Interviewer: How does an antibody grip a surface where greasy side chains lie among charged ones, beside a loop rich in acids? That is the problem at this site on a putative N-acetyltransferase from Carnobacteriaceae.

The target: MKIIETRDAQLMAKLGHVMQEKHKEMYPDFFKPYDEKAILHYFQEIFKNPKQQVFLWMDDQQESEQIAAYLWLEEEAIAETVYRYGYTRLYLHHILIMPAYQGKGLSKELLAFADNFAKERGISQLELHYWSDNVRAKRVYQQLGYEVYTEVAYKQL

The starting antibody Fv: VH: QVQLQQSGPELVRPGASVKISCKASGYDLTFYLMNWVKQRPGQGLEWIGWIALRDGNTKYNEKFKGKATLTVDKSSSTAFMQLSSLTSEDSAVYFCATERIGRISYWGQGTTVTVSS VL: DIVMTQAAFSNPVTLGTSASISCRSSKSNNNPFRIYLFYWYLQRPGQSPQLLIYRATDRFSGVPDRFSGSGSGTDFALRISRVEAEDVGVYYCGQITTPSTTFGTGTKLELK

Modelled complex:
């Protein structure tokens, strides 16, 4: 597959339908329903920062070109506080594989790309978040060397 | 930066084949594609195809299917293009050029192929 | 199939003045899920092409800020402010769709 960087906020808004519907289905009390115009505005703001980058995996074997996956990365300087040292990380905001392309090891390729991207920039720390009940994602990340260093707990009253 | 070194000029007979090389040097080239581009004397640039250095996956311009065959030796970071059944129309300079994240950015020096009787 | 058309020659320019080179693509991208990438290349006499502009407007690393790209859809332009002698050569636009690449016909920059 060909890998292409995009900064097209309209494209990200349209792709956001798959991501946001999945989030809403899994955690309906936490995520809003899909709103294309809101997501468009959000990515317009995100792309003002050149450290916010999106990469697309393009299916080049189809007569009609299709997006198979995307990876949204941010190089981020975490400021020092009175309690902790500052550091630089590569943060993985979204790892999305379109339904027709799932179950084929494409997630491992996206994560290998992130490793390569970080190394080229001299960034030694990659970070991401995943929901605690997403056992499949947890297993993939652990196999690729990610270790949990914090957890967020909630309680509903 | 990526640097590309192509093999030297080729003088070949009609109906023969030629294989030209492009050696890449630089940082980890796993997620690079190698593009090949034809330029006939006094003419513009014509895209032949690309090969992915990580897995050898290829895409060809339909015009060059059966004419060009792209291969890669990942261990040496060297891409190859074989041109078959050569005619005078294949006489050109052939460039390799690296692509990453949708940017064809670094070009080889070109390899001149001359097809003559 | 995409055809990218350029005039064969620019209007001649004096060193230190500006030049503009135009490119027209025969097809615009109407599908929000297809990616059309637009480029400018310079080929100096006897040299390989070099990338100047990607994504229509973004300068490649090491390219002077006197080069700027503009346009969208089917109409694109490269502007060179303060033309220098080393800017002489043939300028190619290019368009990448995901499986393929198309180059423009080339425009030769001429000095007065």
């Amino acid at each position: 597959m060909k890998i292409i960087e995009t900064r097209d906020a309209q494209l990200m808004a349209k792709l956001g339908h798959v991501m946001q519907e999945k989030h809403k289905e899994m955690y309906p009390d936490f995520f809003k329903p899909y709103d294309e115009k809101a997501i468009l505005h959000y990515f317009q703001e995100i792309f003002k920062n050149p450290k916010q980058q999106v990469f697309l995996w393009m299916d080049d074997q189809q007569e009609s070109e299709q997006i198979a996956a995307y990876l949204w990365l941010e190089e981020e300087a975490i400021a020092e506080t009175v309690y902790r040292y500052g550091y630089t990380r590569l943060y993985l905001h979204h790892i999305l594989i379109m339904p027709a392309y799932q179950g084929k090891g494409l997630s491992k390729e996206l994560l290998a790309f992130a490793d390569n991207f970080a190394k080229e920039r001299g960034i030694s720390q990659l970070e991401l978040h995943y929901w605690s009940d997403n056992v499949r994602a947890k297993r993939v990340y652990q196999q690729l060397g990610y270790e949990v260093y914090t957890e967020v707990a909630y309680k509903q009253l | 930066q990526v640097q590309l070194q192509q093999s030297g000029p080729e003088l070949v007979r009609p109906g023969a084949s030629v294989k030209i090389s492009c050696k890449a040097s630089g940082y980890d080239l796993t997620f690079y594609l190698m593009n090949w581009v034809k330029q006939r004397p006094g003419q513009g640039l014509e895209w032949i195809g690309w090969i992915a250095l990580r897995d050898g996956n290829t895409k060809y311009n339909e015009k060059f299917k059966g004419k060009a065959t792209l291969t890669v030796d990942k261990s040496s970071s060297t891409a190859f293009m074989q041109l078959s059944s050569l005619t005078s129309e294949d006489s050109a300079v052939y460039f390799c050029a690296t692509e990453r994240i949708g940017r064809i950015s670094y070009w080889g020096q070109g390899t001149t192929v001359t097809v003559s009787s | 199939d995409i055809v990218m058309t350029q005039a064969a020659f620019s209007n001649p320019v004096t060193l230190g003045t500006s030049a503009s080179i135009s490119c027209r693509s025969s097809k615009s991208n109407n599908n929000p899920f297809r990616i059309y990438l637009f480029y400018w290349y310079l080929q100096r006499p006897g040299q390989s092409p070099q990338l100047l502009i990607y994504r229509a407007t973004d300068r490649f690393s090491g390219v002077p800020d006197r080069f700027s790209g503009s346009g969208s859809g089917t109409d694109f332009a490269l502007r060179i402010s303060r033309v220098e002698a080393e800017d002489v050569g043939v300028y190619y636009c290019g368009q990448i769709t995901t499986p393929s690449t198309t180059f423009g016909t080339g425009t030769k920059l001429e000095l007065k």

Designer: Every structure and outcome here is a prediction from modelled complexes, not a measurement. Numbering is sequential along each chain. Binder residues carry VH or VL, and the rest are the target's. Our first baseline is the starting design, which covers the N-terminal strand, the acidic loop around Asp60 and the helix bearing Phe113.

Interviewer: Is VH F31T/L33F with VL T97S/P99G predicted to be better, worse or tied?

Designer: Far worse. In the baseline, VH Phe31 lies against Ile3, Ala112 and Phe113, VH Leu33 against Lys2, and VL Pro99 against Glu65. Threonine probably covers that greasy patch poorly, but the variant has no reliable pose to check.

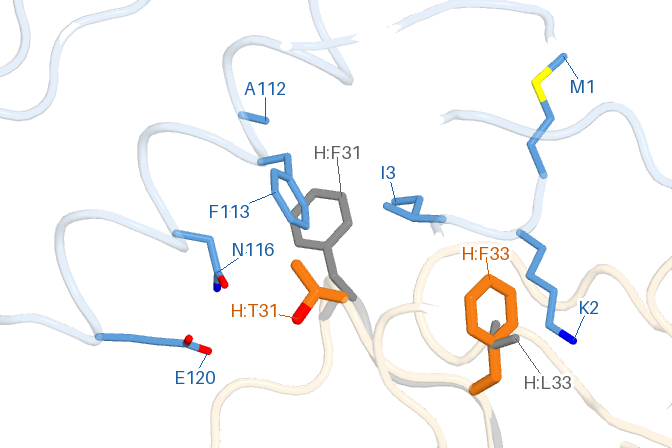
VH F31T/L33F overlaid on the baseline pose near Lys2, Ile3 and Phe113, with old side chains gray, new ones orange and target residues blue. In every panel, a dashed line is a polar contact in that particular model; the text goes by what most predictions agree on, which may be fewer bonds.

Interviewer: Does VH Y27S with VL F33P/I35V/L37F improve it?

Designer: It appears not; predicted binding worsens sharply. VL Phe33, Ile35 and Leu37 normally cover hydrophobic residues including Leu11, Met58 and Ile4, while VH Tyr27 meets Lys119 and Glu120. Reshaping them together may spoil the fit, and no trustworthy complex emerges.

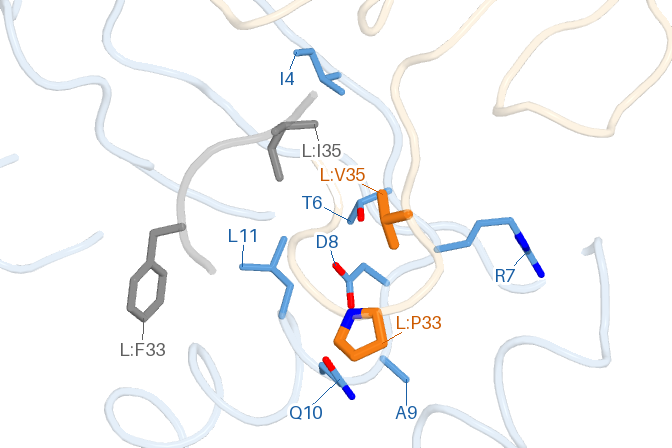
VL F33P/I35V overlaid on the baseline pose near Ile4 and Leu11.

Interviewer: Is the binder worse after VH K59R/I101R with VL P32D/F33K?

Designer: Yes, it is expected to bind far worse. Charges replace VH Ile101, which rests on Phe55 and Phe113, and VL Phe33, which rests on Leu11 and Leu15. Burying charge is costly, a plausible explanation, though the pose is uncertain.

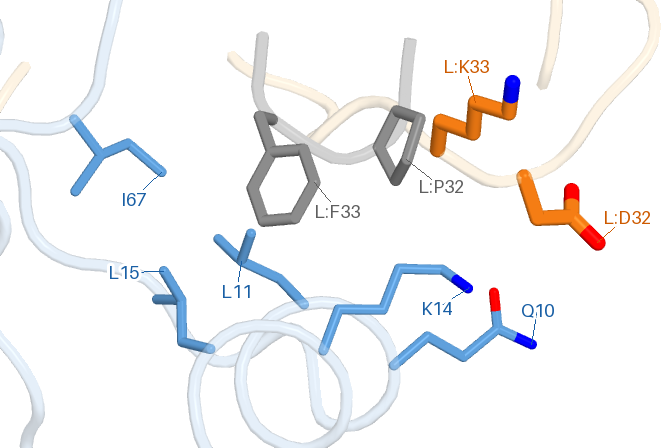
VL P32D/F33K overlaid on the baseline pose near Leu11, Lys14 and Leu15.

Interviewer: How would you tag VH L33D with VL R34Y/T98V?

Designer: Better, by prediction, so it becomes the baseline. VH Asp33 forms a salt bridge with Lys2, where leucine only packed. VL Tyr34 hydrogen-bonds to Glu65, which arginine hardly reached. VL Val98 gives up threonine's bonds to Glu65 but stays against Lys2, Ile4 and Met58. The new polar pairings may outweigh that loss.

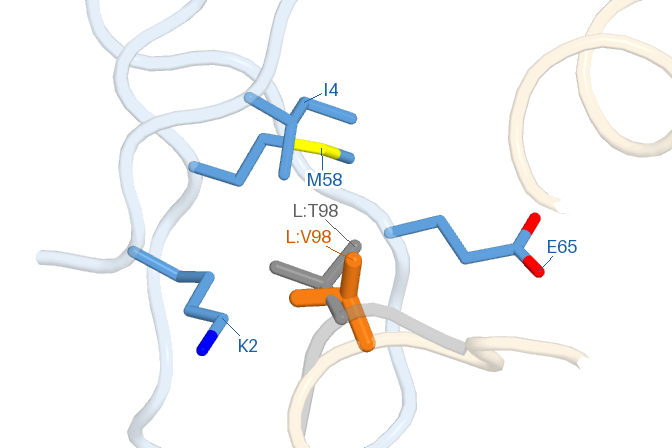
VL T98V beside Lys2, Ile4, Met58 and Glu65.

Interviewer: Is it improved by VH A52H/I101W with VL F33L/T97H?

Designer: It appears so in the models, and these swaps carry forward. VH Trp101 keeps the backbone bond to Glu5 and extends the packing from Phe55 and Phe113 to Phe117, suggesting room for a large ring. VH His52 hydrogen-bonds to Asp60, where alanine had no lasting contact. VL Leu33 keeps Met58 but loses Leu11, and VL His97 only grazes Glu65. No swap can claim sole credit.

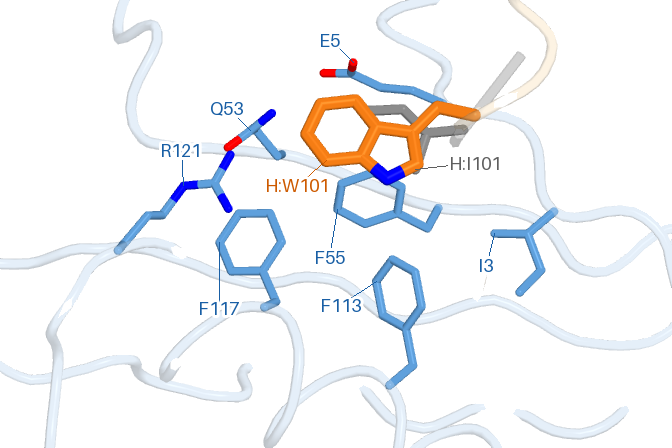
VH I101W beside Glu5, Phe55, Phe113 and Phe117.

Interviewer: Does VH R54E with VL Y36H/R55K bind worse than that baseline?

Designer: Yes, far worse in the prediction. VH Arg54 loses its salt bridge to Glu109 and its bond to the Met1 backbone, and glutamate would likely repel Glu109. VL His36 loses tyrosine's packing on Arg7 and Asp8. VL Lys55 keeps arginine's charge but not its bridge to Glu5.

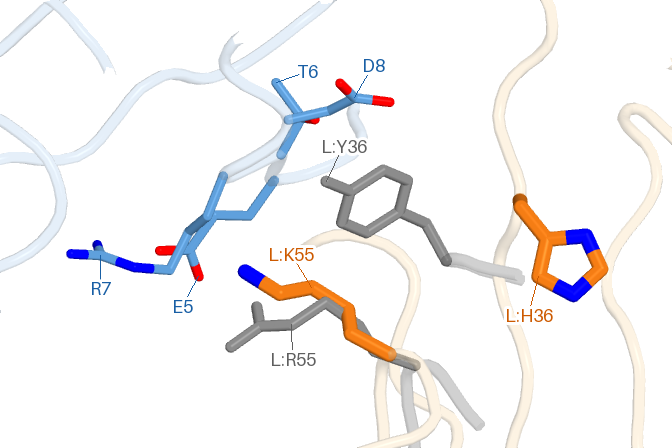
VL Y36H/R55K near Glu5, Arg7 and Asp8.

Interviewer: Better, worse or tied for VH Y27N/R54L with VL Y36Q/R55K?

Designer: Predicted far worse. VH Asn27 still hydrogen-bonds to Glu120, but VH Leu54 merely touches Glu109, and both VL swaps shed contacts again. Removing the repelling glutamate is not enough here, which suggests the lost interactions themselves matter.

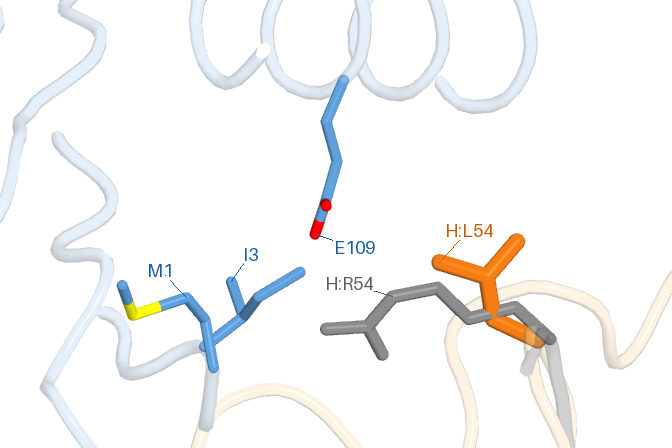
VH R54L beside Met1, Ile3 and Glu109.

Interviewer: Does VH Y27S/D28I/F31L help?

Designer: It appears not; modelled binding falls steeply, with no dependable pose. All these positions face the helix: VH Tyr27 bonds to Glu120, VH Asp28 to Asn116, and VH Phe31 packs against Phe113. Isoleucine's side chain cannot hydrogen-bond, and leucine may poorly replace a flat ring.

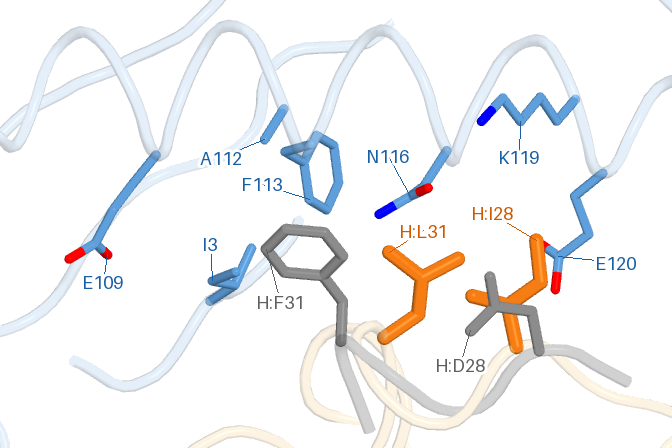
VH D28I/F31L near Ile3, Phe113 and Asn116.

Interviewer: Is it worse after VH F31I with VL Y36S/L37M/V98F?

Designer: Yes, far worse by prediction. VH Ile31 leaves the Ile3 and Phe113 patch, the bond from VH Asp28 to Asn116 disappears, and VL Ser36 only brushes the target. VL Met37 retains Ile4 and VL Phe98 adds loop contacts, but these seemingly cannot compensate.

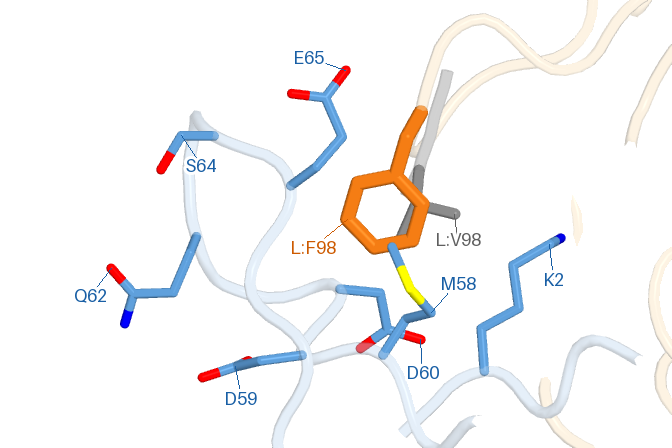
VL V98F beside Met58, Asp59, Asp60 and Glu65.

Interviewer: What tag goes on VH G102D with VL Y34L/Y36D?

Designer: Far worse, as computed. VH Gly102 makes a backbone bond with Ile3. Aspartate rests against Ile4 instead, and neighbouring VH Trp101 loses its backbone bond to Glu5, so a side chain here may prise the backbones apart. VL Leu34 keeps Glu65, while VL Asp36 loses contact.

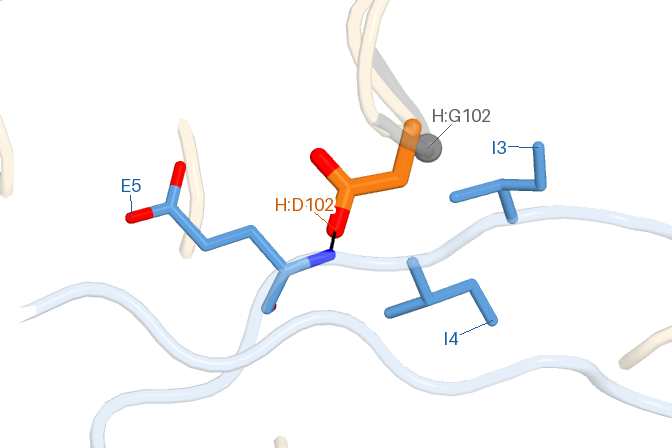
VH G102D beside Ile3, Ile4 and Glu5.

Interviewer: Is it improved by VH Y27W/D33I/E99F with VL Y36D?

Designer: It appears not; expected binding is far worse, and the pose is unresolved. VH Asp33 and Glu99 both form salt bridges with Lys2. Hydrophobic replacements would leave that charge without either partner, though the other swaps may also contribute.

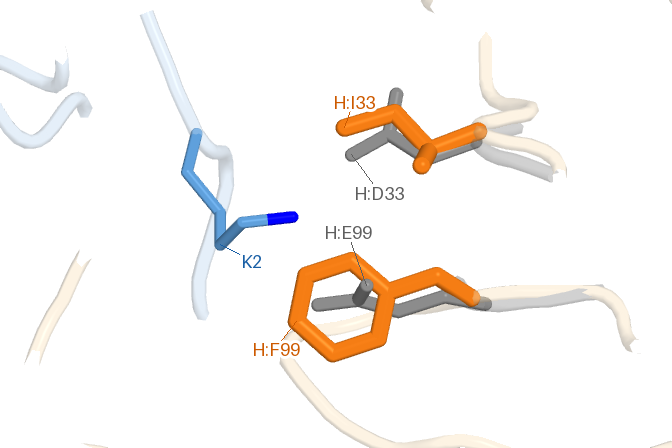
VH D33I/E99F overlaid on the baseline pose near Lys2.

Interviewer: Is it a worse binder after VH E99D with VL P32S/P99F/T101V?

Designer: No, it is predicted to bind better and becomes the baseline. VH Asp99 preserves the Lys2 bridge. VL Ser32 gains a hydrogen bond to Glu65, where proline only skimmed Asp8. VL Phe99 spreads across Met58, Asp59, Asp60 and Glu65, plausibly covering the loop better than proline. Neither residue at VL 101 makes lasting contact. The gain comes despite losing the VH Gly102 bond to Ile3, so that bond seems dispensable.

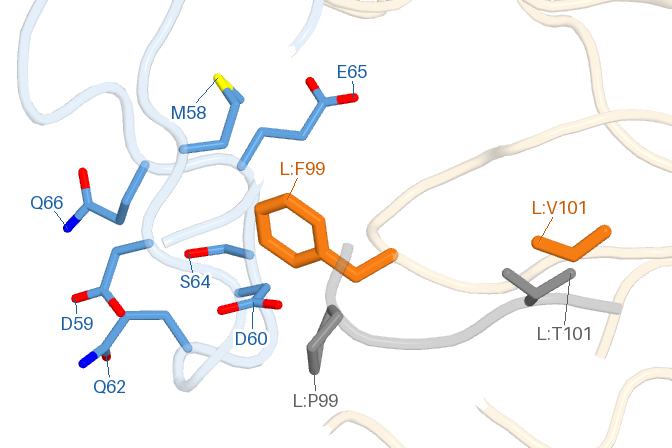
VL P99F/T101V near Met58, Asp60 and Glu65.

Interviewer: How do you tag VH D28Q/F31L with VL L33I/F99L?

Designer: Far worse in the models. Leucines replace the rings covering the helix patch and the acidic loop, and VH Asp28, the partner of Asn116, changes too. Lost aromatic surface is a reasonable suspect, but there is no credible pose to confirm it.

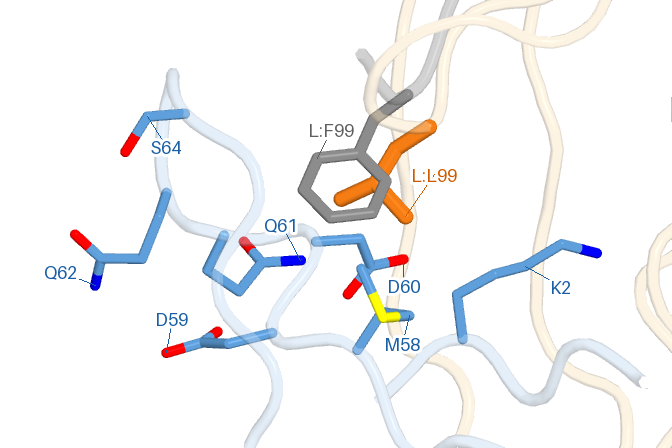
VL F99L overlaid on the baseline pose near Met58, Asp59 and Asp60.

Interviewer: Does VH R54L/W101F with VL R55E/F99I improve it?

Designer: It appears not; predicted binding drops sharply and the pose shifts. VH Phe101 keeps much of tryptophan's packing but misses Phe117. VH Leu54 loses Met1 and Glu109, and VL Ile99 loses Met58 and Glu65. VL Glu55 removes a like charge near Arg7 yet finds no steady partner.

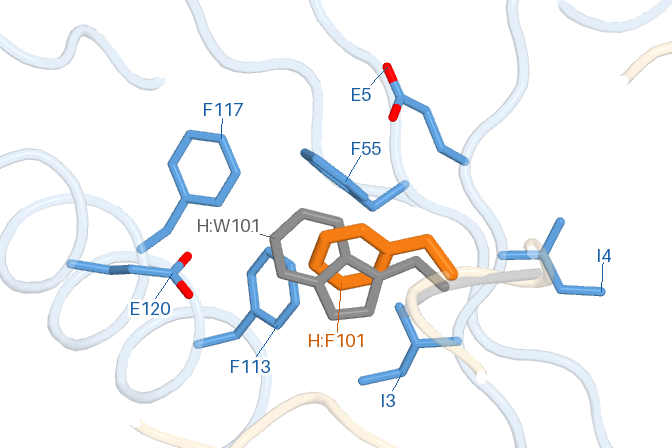
VH W101F beside Phe55, Phe113 and Phe117.

Interviewer: Is it worse with VH D28E/K59S and VL F99P?

Designer: Yes, the prediction is far worse, without a convincing pose. Serine is probably too short to copy the bond from VH Lys59 to the Asp60 backbone, and glutamate may overshoot Asn116. Proline at VL 99 served in earlier baselines, so it seems unlikely to explain the whole collapse.

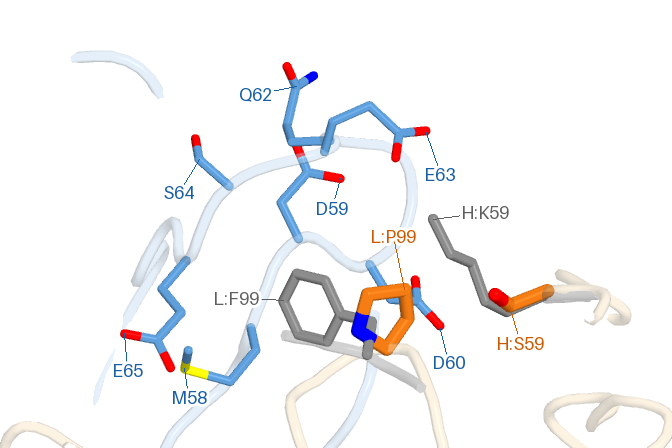
VH K59S and VL F99P overlaid on the baseline pose near Met58, Asp60 and Glu65.

Interviewer: Better, worse or tied for VH F31Y/R54Y/R103H with VL L33Y?

Designer: Worse by prediction, though less drastically. VH Tyr31 retains Ile3 and Phe113 but loses Ala112 and Glu109. VH Tyr54 keeps the Met1 bond without the Glu109 bridge, VH His103 loses the Glu5 bridge, and VL Tyr33 leaves Leu11 and Ile67. Keeping a ring at VH 31 may soften the damage.

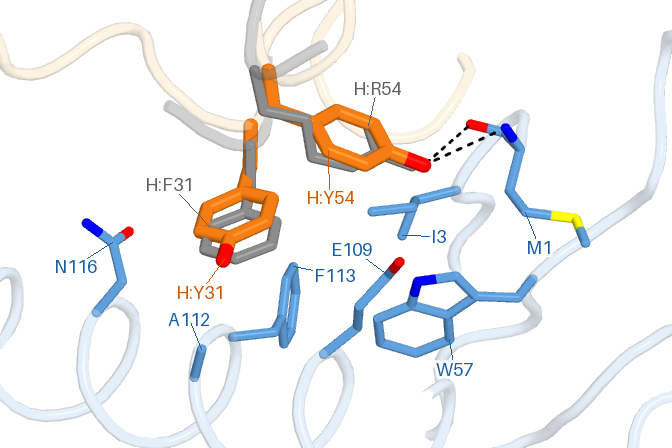
VH F31Y/R54Y near Met1, Ile3, Glu109 and Phe113.

Interviewer: Which design comes out best?

Designer: The one carrying VH L33D/A52H/E99D/I101W and VL P32S/F33L/R34Y/T97H/T98V/P99F/T101V. It is predicted to bind far better than the start, with a confidently modelled interface.

Its sequences are: VH: QVQLQQSGPELVRPGASVKISCKASGYDLTFYDMNWVKQRPGQGLEWIGWIHLRDGNTKYNEKFKGKATLTVDKSSSTAFMQLSSLTSEDSAVYFCATDRWGRISYWGQGTTVTVSS VL: DIVMTQAAFSNPVTLGTSASISCRSSKSNNNSLYIYLFYWYLQRPGQSPQLLIYRATDRFSGVPDRFSGSGSGTDFALRISRVEAEDVGVYYCGQIHVFSVTFGTGTKLELK

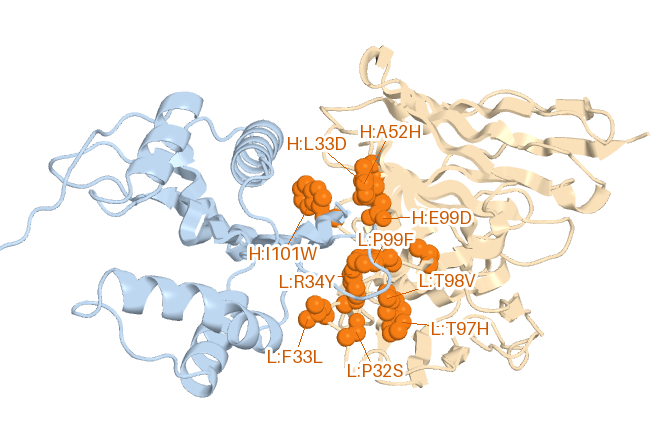
The whole final complex, with the target pale blue, the binder pale orange and side chains that differ from the start as orange spheres.

Interviewer: So what does this target want from a binder?

Designer: The predictions favor aromatic cover for its greasy patches: VH Phe31 against Ile3 and Phe113, VH Trp101 against Phe55, Phe113 and Phe117, and VL Phe99 over Met58 and the loop. They favor complementary charges around these, with VH Asp33 and Asp99 at Lys2, VH Arg54 at Glu109, VH Arg100 at Glu120 and VH Arg103 at Glu5. Hydrogen bonds complete the fit, from VH Asp28 to Asn116, VH His52 and Lys59 to Asp60, and VL Ser32 to Glu65.

They disfavor shrinking those rings, putting charge on the hydrophobic patches, removing salt bridges and crowding VH Gly102. Because the swaps always come in groups, each single preference remains an inference.